Side-chain preferences at a minibinder interface with CzrA

An arginine stands out in the binding site on the bacterial HTH-type transcriptional repressor CzrA, offering both a charged tip for pairing and a long stem for packing. The variants below alter a 77-residue minibinder that covers this site. All structures are computer models, and their binding outcomes are predicted rather than measured.

Target sequence: MTQGPERHAIPSDDALALVADRFRALADPLRLRLLRELMDGERSVQELVSRTGILQPSVSKHLAVLRAEGIVLRRPRGASVFYSIADPSVLELCEIVCRGLERRLSGHLEALSRPATRRSARR

Starting binder: SKEERKLLWDLIIALLLGEYIVEESEDEEEKEYTRKAISEILKAYNEGKNEEAQKKIDEFIEWAIKVYMRVEEEQAQ

Predicted complex (target, then binder):
């Protein structure tokens, strides 16, 4: 190491791929719904099913995606499995991203709220 | 605030579910219900009527999750 102990602010290609995967895991309405229920603390899989109406195989699949990206922690406890937010800063990240998406999605969905015949020519 | 944070999350969830249903459902009644529900949600939200928006969002999300899962299952077959 002959030089420059300082790192660039720009991540490497491998680090960018990891960041992209993490964002991809957050960009799903069912996964956001599950994270929403975990905001106030740990919940069992059964609680998440009951509170969201999402079927258990789907809850388990989505939690596995979130866990693989380090977003949630899985804690087996007897016959139950509990999940919690692994990194509270994910909630702040999601809030920032959600504000950006809100502007874009609101515009898109307001256009879709009009009769289709008027909107098809203007996309 | 904690309530405003939750409202934003729930709004985004509603908008993502709504976009999916409008684009992917083959049931025109579901699409029209979705368009109307989203329009009412956005009106309340943009007017700063946070409690009204939250109630409309909660009702829509409950219904929309069931539709989302049915449509997703149909496309997997």
């Amino acid at each position: 190491m002959t030089q420059g102990p300082e790192r660039h602010a720009i991540p490497s290609d491998d680090a960018l791929a990891l960041v992209a995967d993490r964002f991809r895991a957050l960009a799903d309405p069912l996964r956001l719904r599950l994270l929403r229920e975990l905001m106030d603390g740990e919940r069992s899989v059964q609680e998440l099913v009951s509170r969201t109406g999402i079927l258990q195989p789907s809850v388990s699949k989505h939690l596995a995606v979130l866990r693989a990206e380090g977003i949630v922690l899985r804690r087996p406890r007897g016959a139950s499995v509990f999940y919690s937010i692994a990194d509270p800063s994910v909630l702040e990240l999601c809030e920032i991203v959600c504000r950006g998406l809100e502007r874009r999605l609101s515009g898109h969905l307001e256009a879709l709220s009009r009769p289709a015949t008027r909107r098809s020519a203007r996309r | 605030s904690k309530e405003e944070r939750k409202l934003l999350w729930d709004l985004i969830i509603a908008l993502l579910l709504g976009e999916y249903i409008v684009e992917e459902s083959e049931d025109e009644e579901e699409k029209e219900y979705t368009r109307k529900a989203i329009s009412e949600i956005l009106k309340a939200y943009n007017e700063g009527k946070n409690e009204e928006a939250q109630k409309k969002i909660d009702e829509f999300i409950e219904w929309a999750i069931k539709v989302y899962m049915r449509v997703e299952e149909e496309q997997a077959q």

The arginine, target R36, pairs with binder D10 and lies against binder K6 and W9, all in helix 1. Binder helix 2 follows the target's late helical stretch, while helix 3 covers target P29, L30 and I54. Each variant mutates the running best, initially this starting design.

1. When K2R+R5Q+R35E is modeled, the complex is about as stable as before. Binder position 2 keeps its salt bridge to target D40, Q5 only grazes target E95, and E35 gives up a hydrogen bond to the backbone of target L112. The weakened contacts appear to contribute little, and the starting design stays.

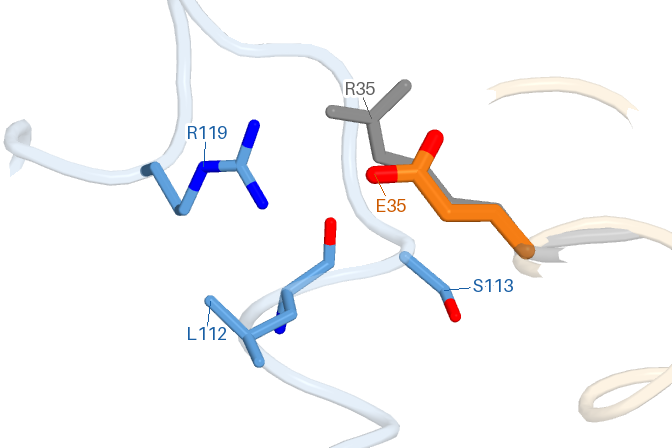
R35E beside target L112, S113 and R119, with the old side chain gray, the new one orange and target residues blue. Only one of the repeated predictions is pictured each time, with dashes for its possible hydrogen bonds; the text counts only contacts that most of the models share.

2. Against the running best, R5F+L16K likely wins on predicted binding. Where binder R5 met only target E95, the phenylalanine also reaches M39, C94 and C98, sulfur-bearing residues that plausibly suit an aromatic ring. Binder K16 keeps target P29 but loses L105. Neither mutation is isolated, and both are carried forward.

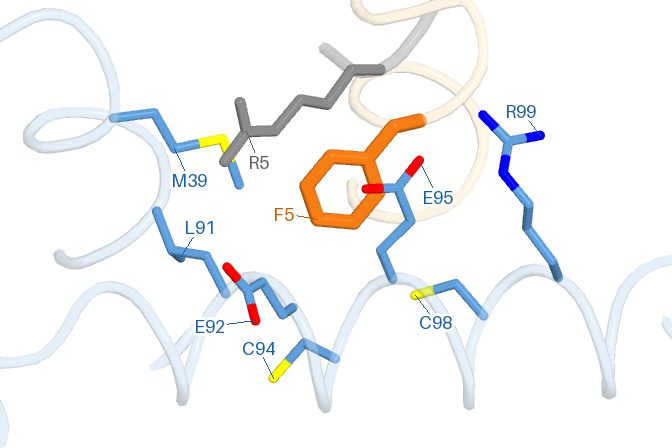
R5F among target M39, C94, E95 and C98.

3. With K6A+R35K, predicted affinity worsens. Alanine removes a positive charge near target R36, but also the salt bridge to D40 and the packing against M39. Binder K35 loses the arginine's hold on target S113 to P115. Either loss could be responsible, and neither mutation is kept.

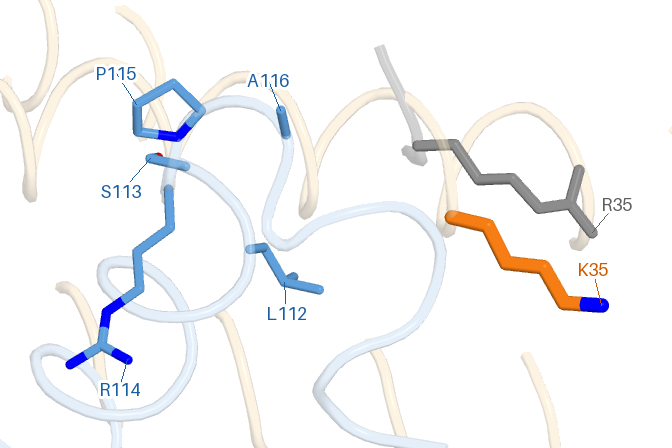
R35K near target S113, R114 and P115.

4. Should L8A+Y45R+N46E be adopted, the target is expected to be held about as tightly. Binder A8 surrenders most of the packing on target C98, R99 and E102, binder R45 remains peripheral, and E46 loses a hydrogen bond to target S106. The contacts do not explain why this costs so little. The running best stands.

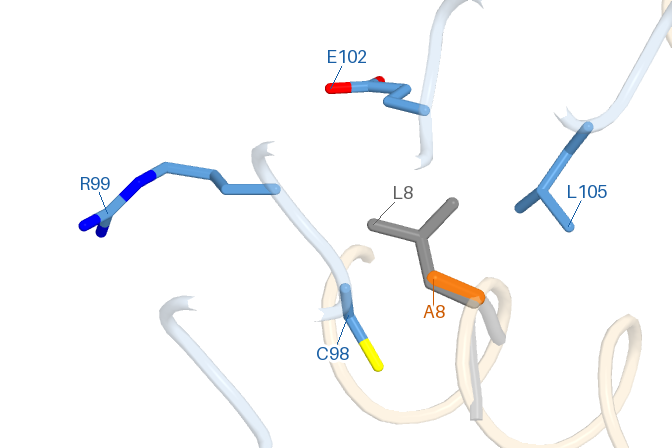
L8A facing target C98, R99 and E102.

5. Modeling F5Y+I65L strongly destabilizes the complex. The tyrosine hydrogen-bonds to the backbone of target L91 but leaves C94 and C98, while the leucine loses target I54. An awkwardly placed hydroxyl or the altered branching at binder position 65 may spoil the fit, and both are discarded.

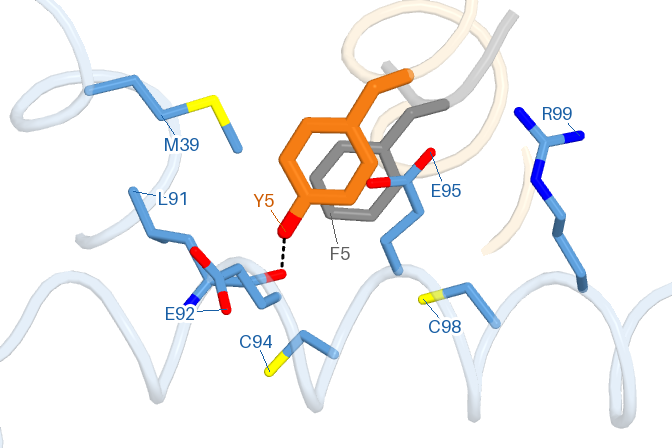
F5Y with target M39, L91, C94 and C98.

6. L15A+Y68F likely ties with the running best on computed binding and is not retained. Binder F68 covers target P29 and L30 as the tyrosine did, whereas A15 merely brushes target H108, L109 and L112. Leucine's packing at that edge of the site seems dispensable.

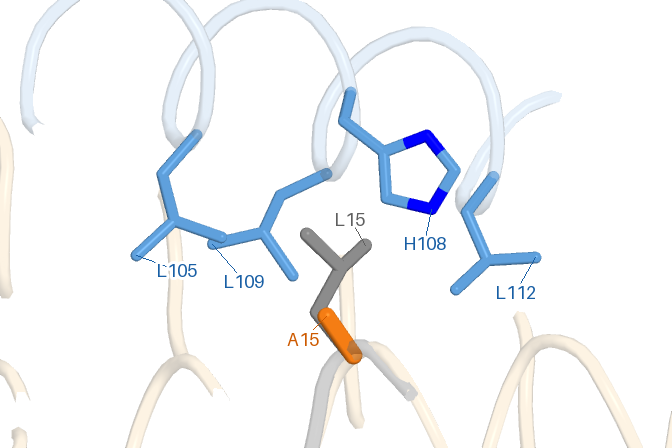
L15A opposite target L105, H108, L109 and L112.

7. For I65F+M69H, predicted affinity falls sharply. Binder F65 trades target I54 for P29, and H69 also leaves I54, only skimming target S58. Uncovering that nonpolar loop residue is a plausible cause, although the two rings cannot be judged separately. Both are dropped.

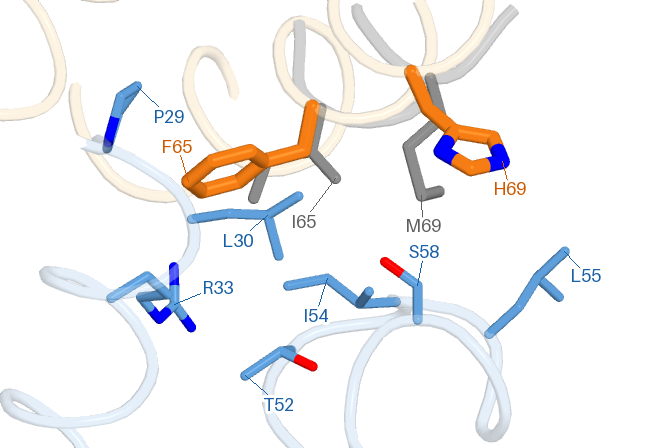
I65F+M69H near target P29, L30, I54 and S58.

8. Should F5Y+M69R be adopted, a much weaker hold is predicted. The tyrosine again exchanges the target cysteines for backbone hydrogen bonds. Binder R69 moves from target I54 to L55 and the backbone of G53. The new polar bonds apparently fail to repay the disturbed packing, and the running best is unchanged.

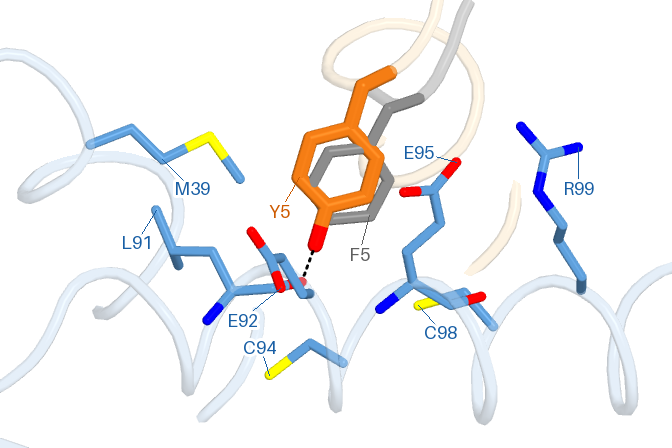
F5Y beside target L91, C94, E95 and C98.

9. When G18Y+R35W+I65E is modeled, the complex is greatly destabilized. Binder Y18 and W35 scarcely reach target L112, and the contacts of binder R35 disappear. E65 keeps the isoleucine's neighbors and adds a salt bridge to target R33, but placing a charge against target L30 and I54 may cost more than the bridge returns. None is kept.

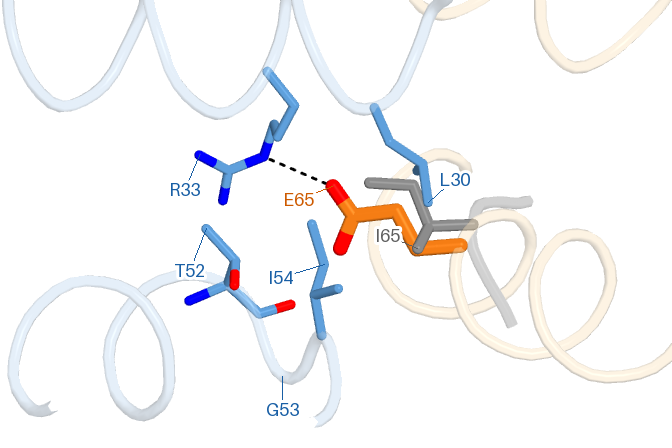
I65E among target L30, R33 and I54.

10. Against the running best, S1R+D10N+I61M likely loses heavily on predicted binding and is set aside. Binder N10 reduces the salt bridge with target R36 to a neutral hydrogen bond, R1 loses a backbone bond to target R99, and M61 stays marginal to target R33. The missing charge pair is a reasonable, unproven explanation.

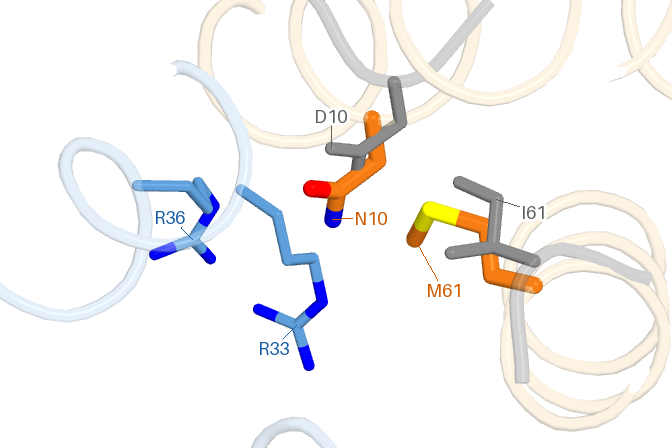
D10N+I61M with target R33 and R36.

11. With E19Y+S39Y+I65W, computed affinity worsens greatly. The tyrosines settle against target L105 and S113, while the tryptophan, like phenylalanine before it, leaves target I54 for P29. This variant is also rejected, adding to the suspicion that the patch prefers isoleucine's shape and nonpolar character.

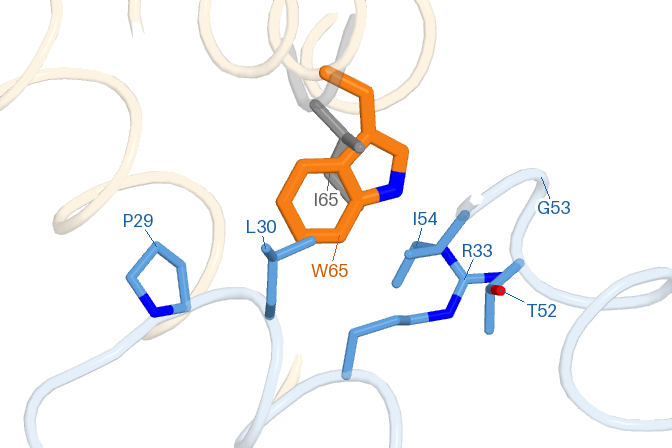
I65W near target P29, L30, R33 and I54.

12. Should K2R+I12V+M69E be adopted, the modeled hold is about equally tight. Binder E69 keeps target I54, adds L30 and L55, and hydrogen-bonds to S58 and the L55 backbone. Binder R2 preserves the bridge to target D40, but the shorter V12 withdraws from target C98. Gains and losses may cancel, and nothing is carried forward.

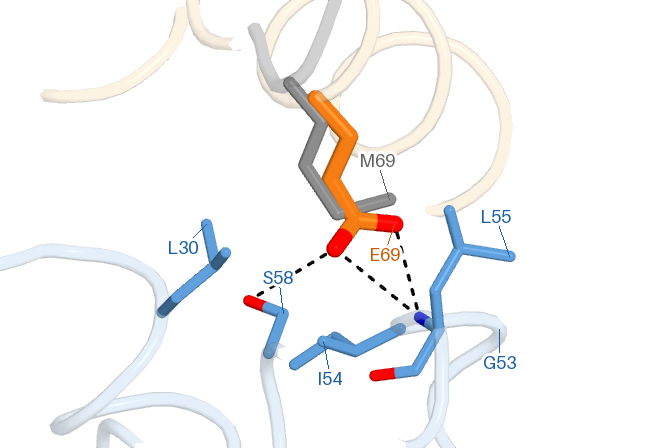
M69E beside target I54, L55 and S58.

13. Modeling K16M+N46F+M69E stabilizes the complex. Binder M16 spreads over target A27, D28, P29 and L32, while F46 replaces a hydrogen bond with packing along target E102, L105, S106 and L109. Binder E69 again bonds to target L55 and S58. Broader coverage probably helps, though no single mutation can claim the gain. All three enter the running best.

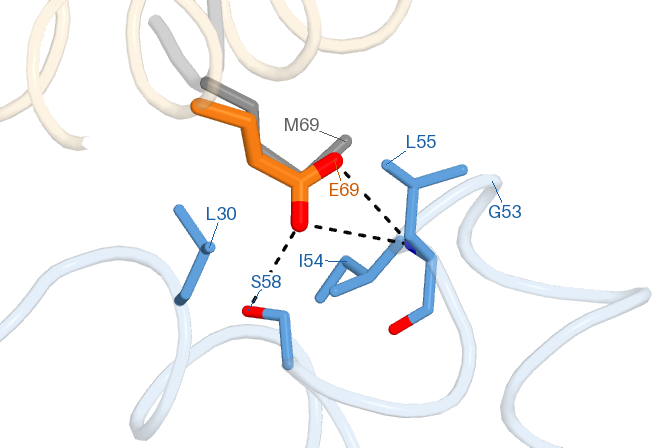
M69E with target L30, I54, L55 and S58.

14. K6M+L8F+D10I likely loses to the running best by a wide margin in predicted binding. Binder M6 and I10 still lie against target R36, but the salt bridges to D40 and R36 are gone, and F8 loses target R99. As with D10N, packing seems a poor substitute for charge pairing here. The variant is discarded.

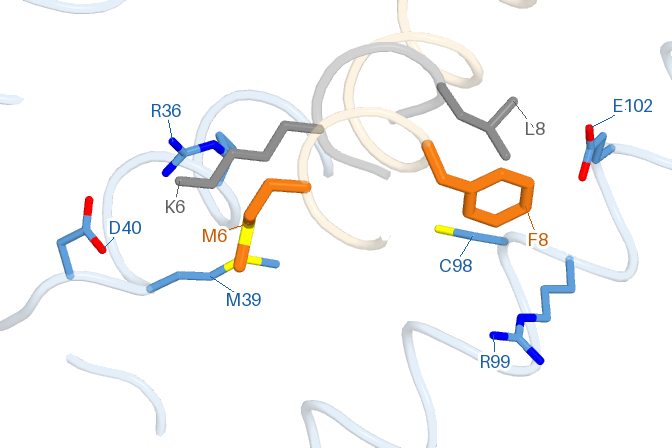
K6M+L8F near target R36, D40, R99 and E102.

15. For I13V+F46L, predicted affinity is roughly maintained, and the running best stays. Binder V13 keeps target L32 and exchanges R33 for P29, while L46 retains only target L105. The phenylalanine's wide reach therefore appears less important than its contacts suggest.

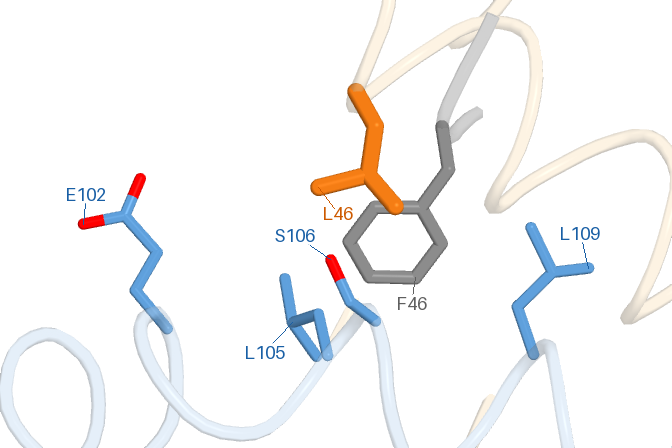
F46L against target E102, L105, S106 and L109.

16. Should W9F+I61Q be adopted, the target is predicted to be held more tightly. The smaller ring gives up target L35, L91 and a hydrogen bond to the L32 backbone, but gains C98, and binder F5 touches target C94 again after losing it in variant 13. Binder Q61 hydrogen-bonds to target R33, which isoleucine hardly reached. Better ring fit, the new bond or both may account for the gain, and both mutations are kept.

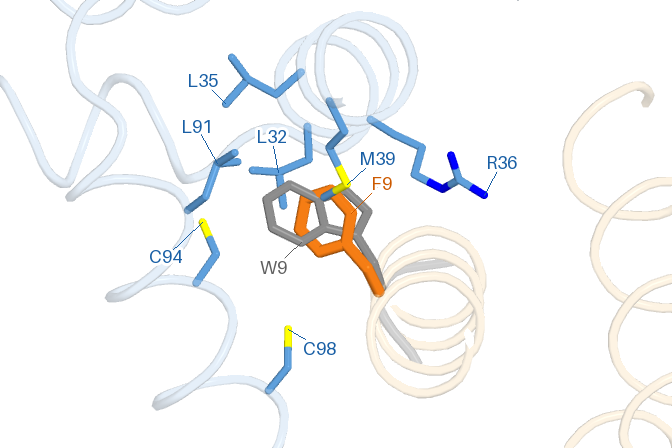
W9F among target L32, R36, M39, C94 and C98.

17. When F5L+E69N is modeled, the complex is destabilized. Binder L5 loses target M39 and C94. The shorter, neutral N69 bonds to the backbone of target G53 instead of L55 and S58, and leaves L30 and I54. Either retreat could explain the result, and neither mutation is retained.

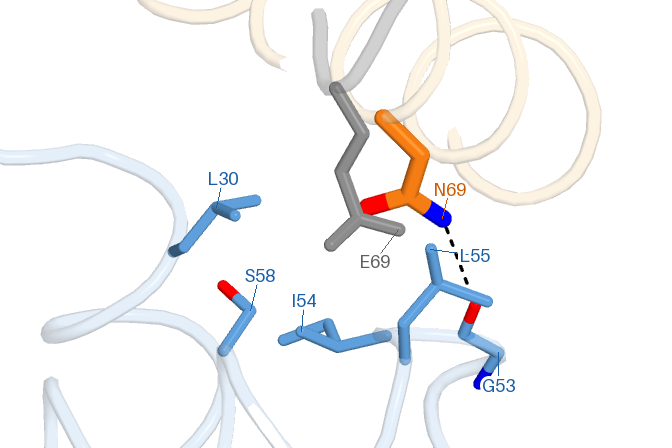
E69N beside target G53, I54, L55 and S58.

18. Against the running best, F5Y+L17G likely loses badly on computed binding and is dropped. The tyrosine bonds to the backbone of target E95 and leaves C94. Glycine nearly abandons target P29 and may loosen binder helix 1. Every variant containing F5Y fares far worse, which implicates the hydroxyl, although another mutation always accompanies it.

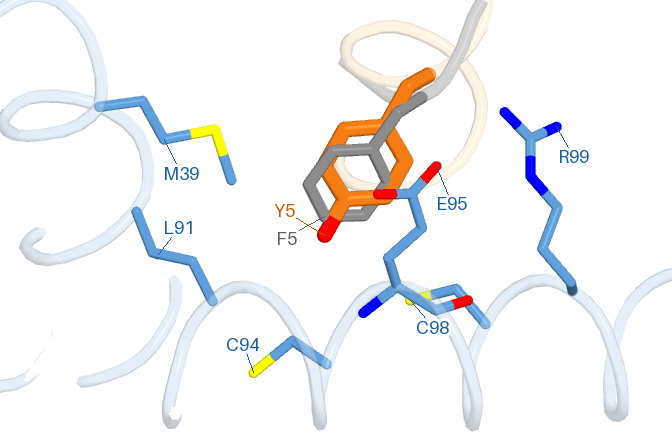
F5Y near target M39, C94 and E95.

The best design overall is variant 16, which carries R5F+W9F+L16M+N46F+I61Q+M69E relative to the start. It is predicted to bind far better than the starting design, and its interface is modeled with confidence.

Final binder: SKEEFKLLFDLIIALMLGEYIVEESEDEEEKEYTRKAISEILKAYFEGKNEEAQKKIDEFQEWAIKVYERVEEEQAQ

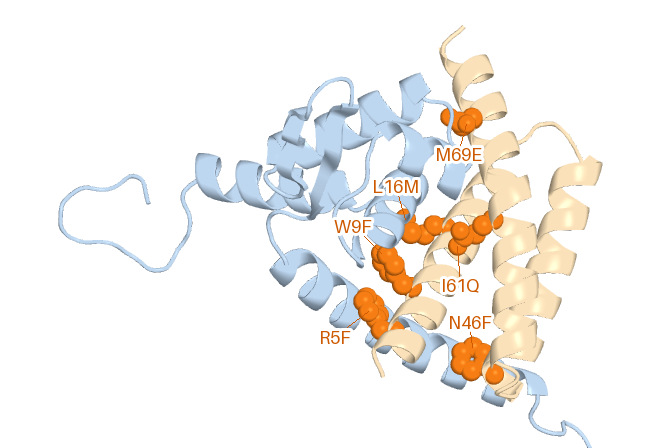
The whole final complex, with the target pale blue, the binder pale orange and side chains that differ from the start as orange spheres.

For this target, the predictions favor a nonpolar face on binder helix 1, with phenylalanines at positions 5 and 9 against target M39 and C94, and methionine at 16 over target P29 and L32. Beside that face they favor charge pairs, binder K6 with target D40 and binder D10 with target R36. On helix 3, the preferred arrangement places I65 on target L30 and I54, flanked by Q61 bonding to target R33 and E69 bonding to target L55 and S58. Binder position 46 accepts phenylalanine or leucine, and positions 8 and 15 appear to tolerate alanine.

The predictions disfavor tyrosine or leucine at binder position 5, uncharged residues at 6 and 10, glycine at 17, every tested replacement of I65, and histidine, arginine or asparagine at 69. Because the mutations always come in groups, the recurring patterns at positions 5, 6, 10 and 65 are the firmest of these warnings.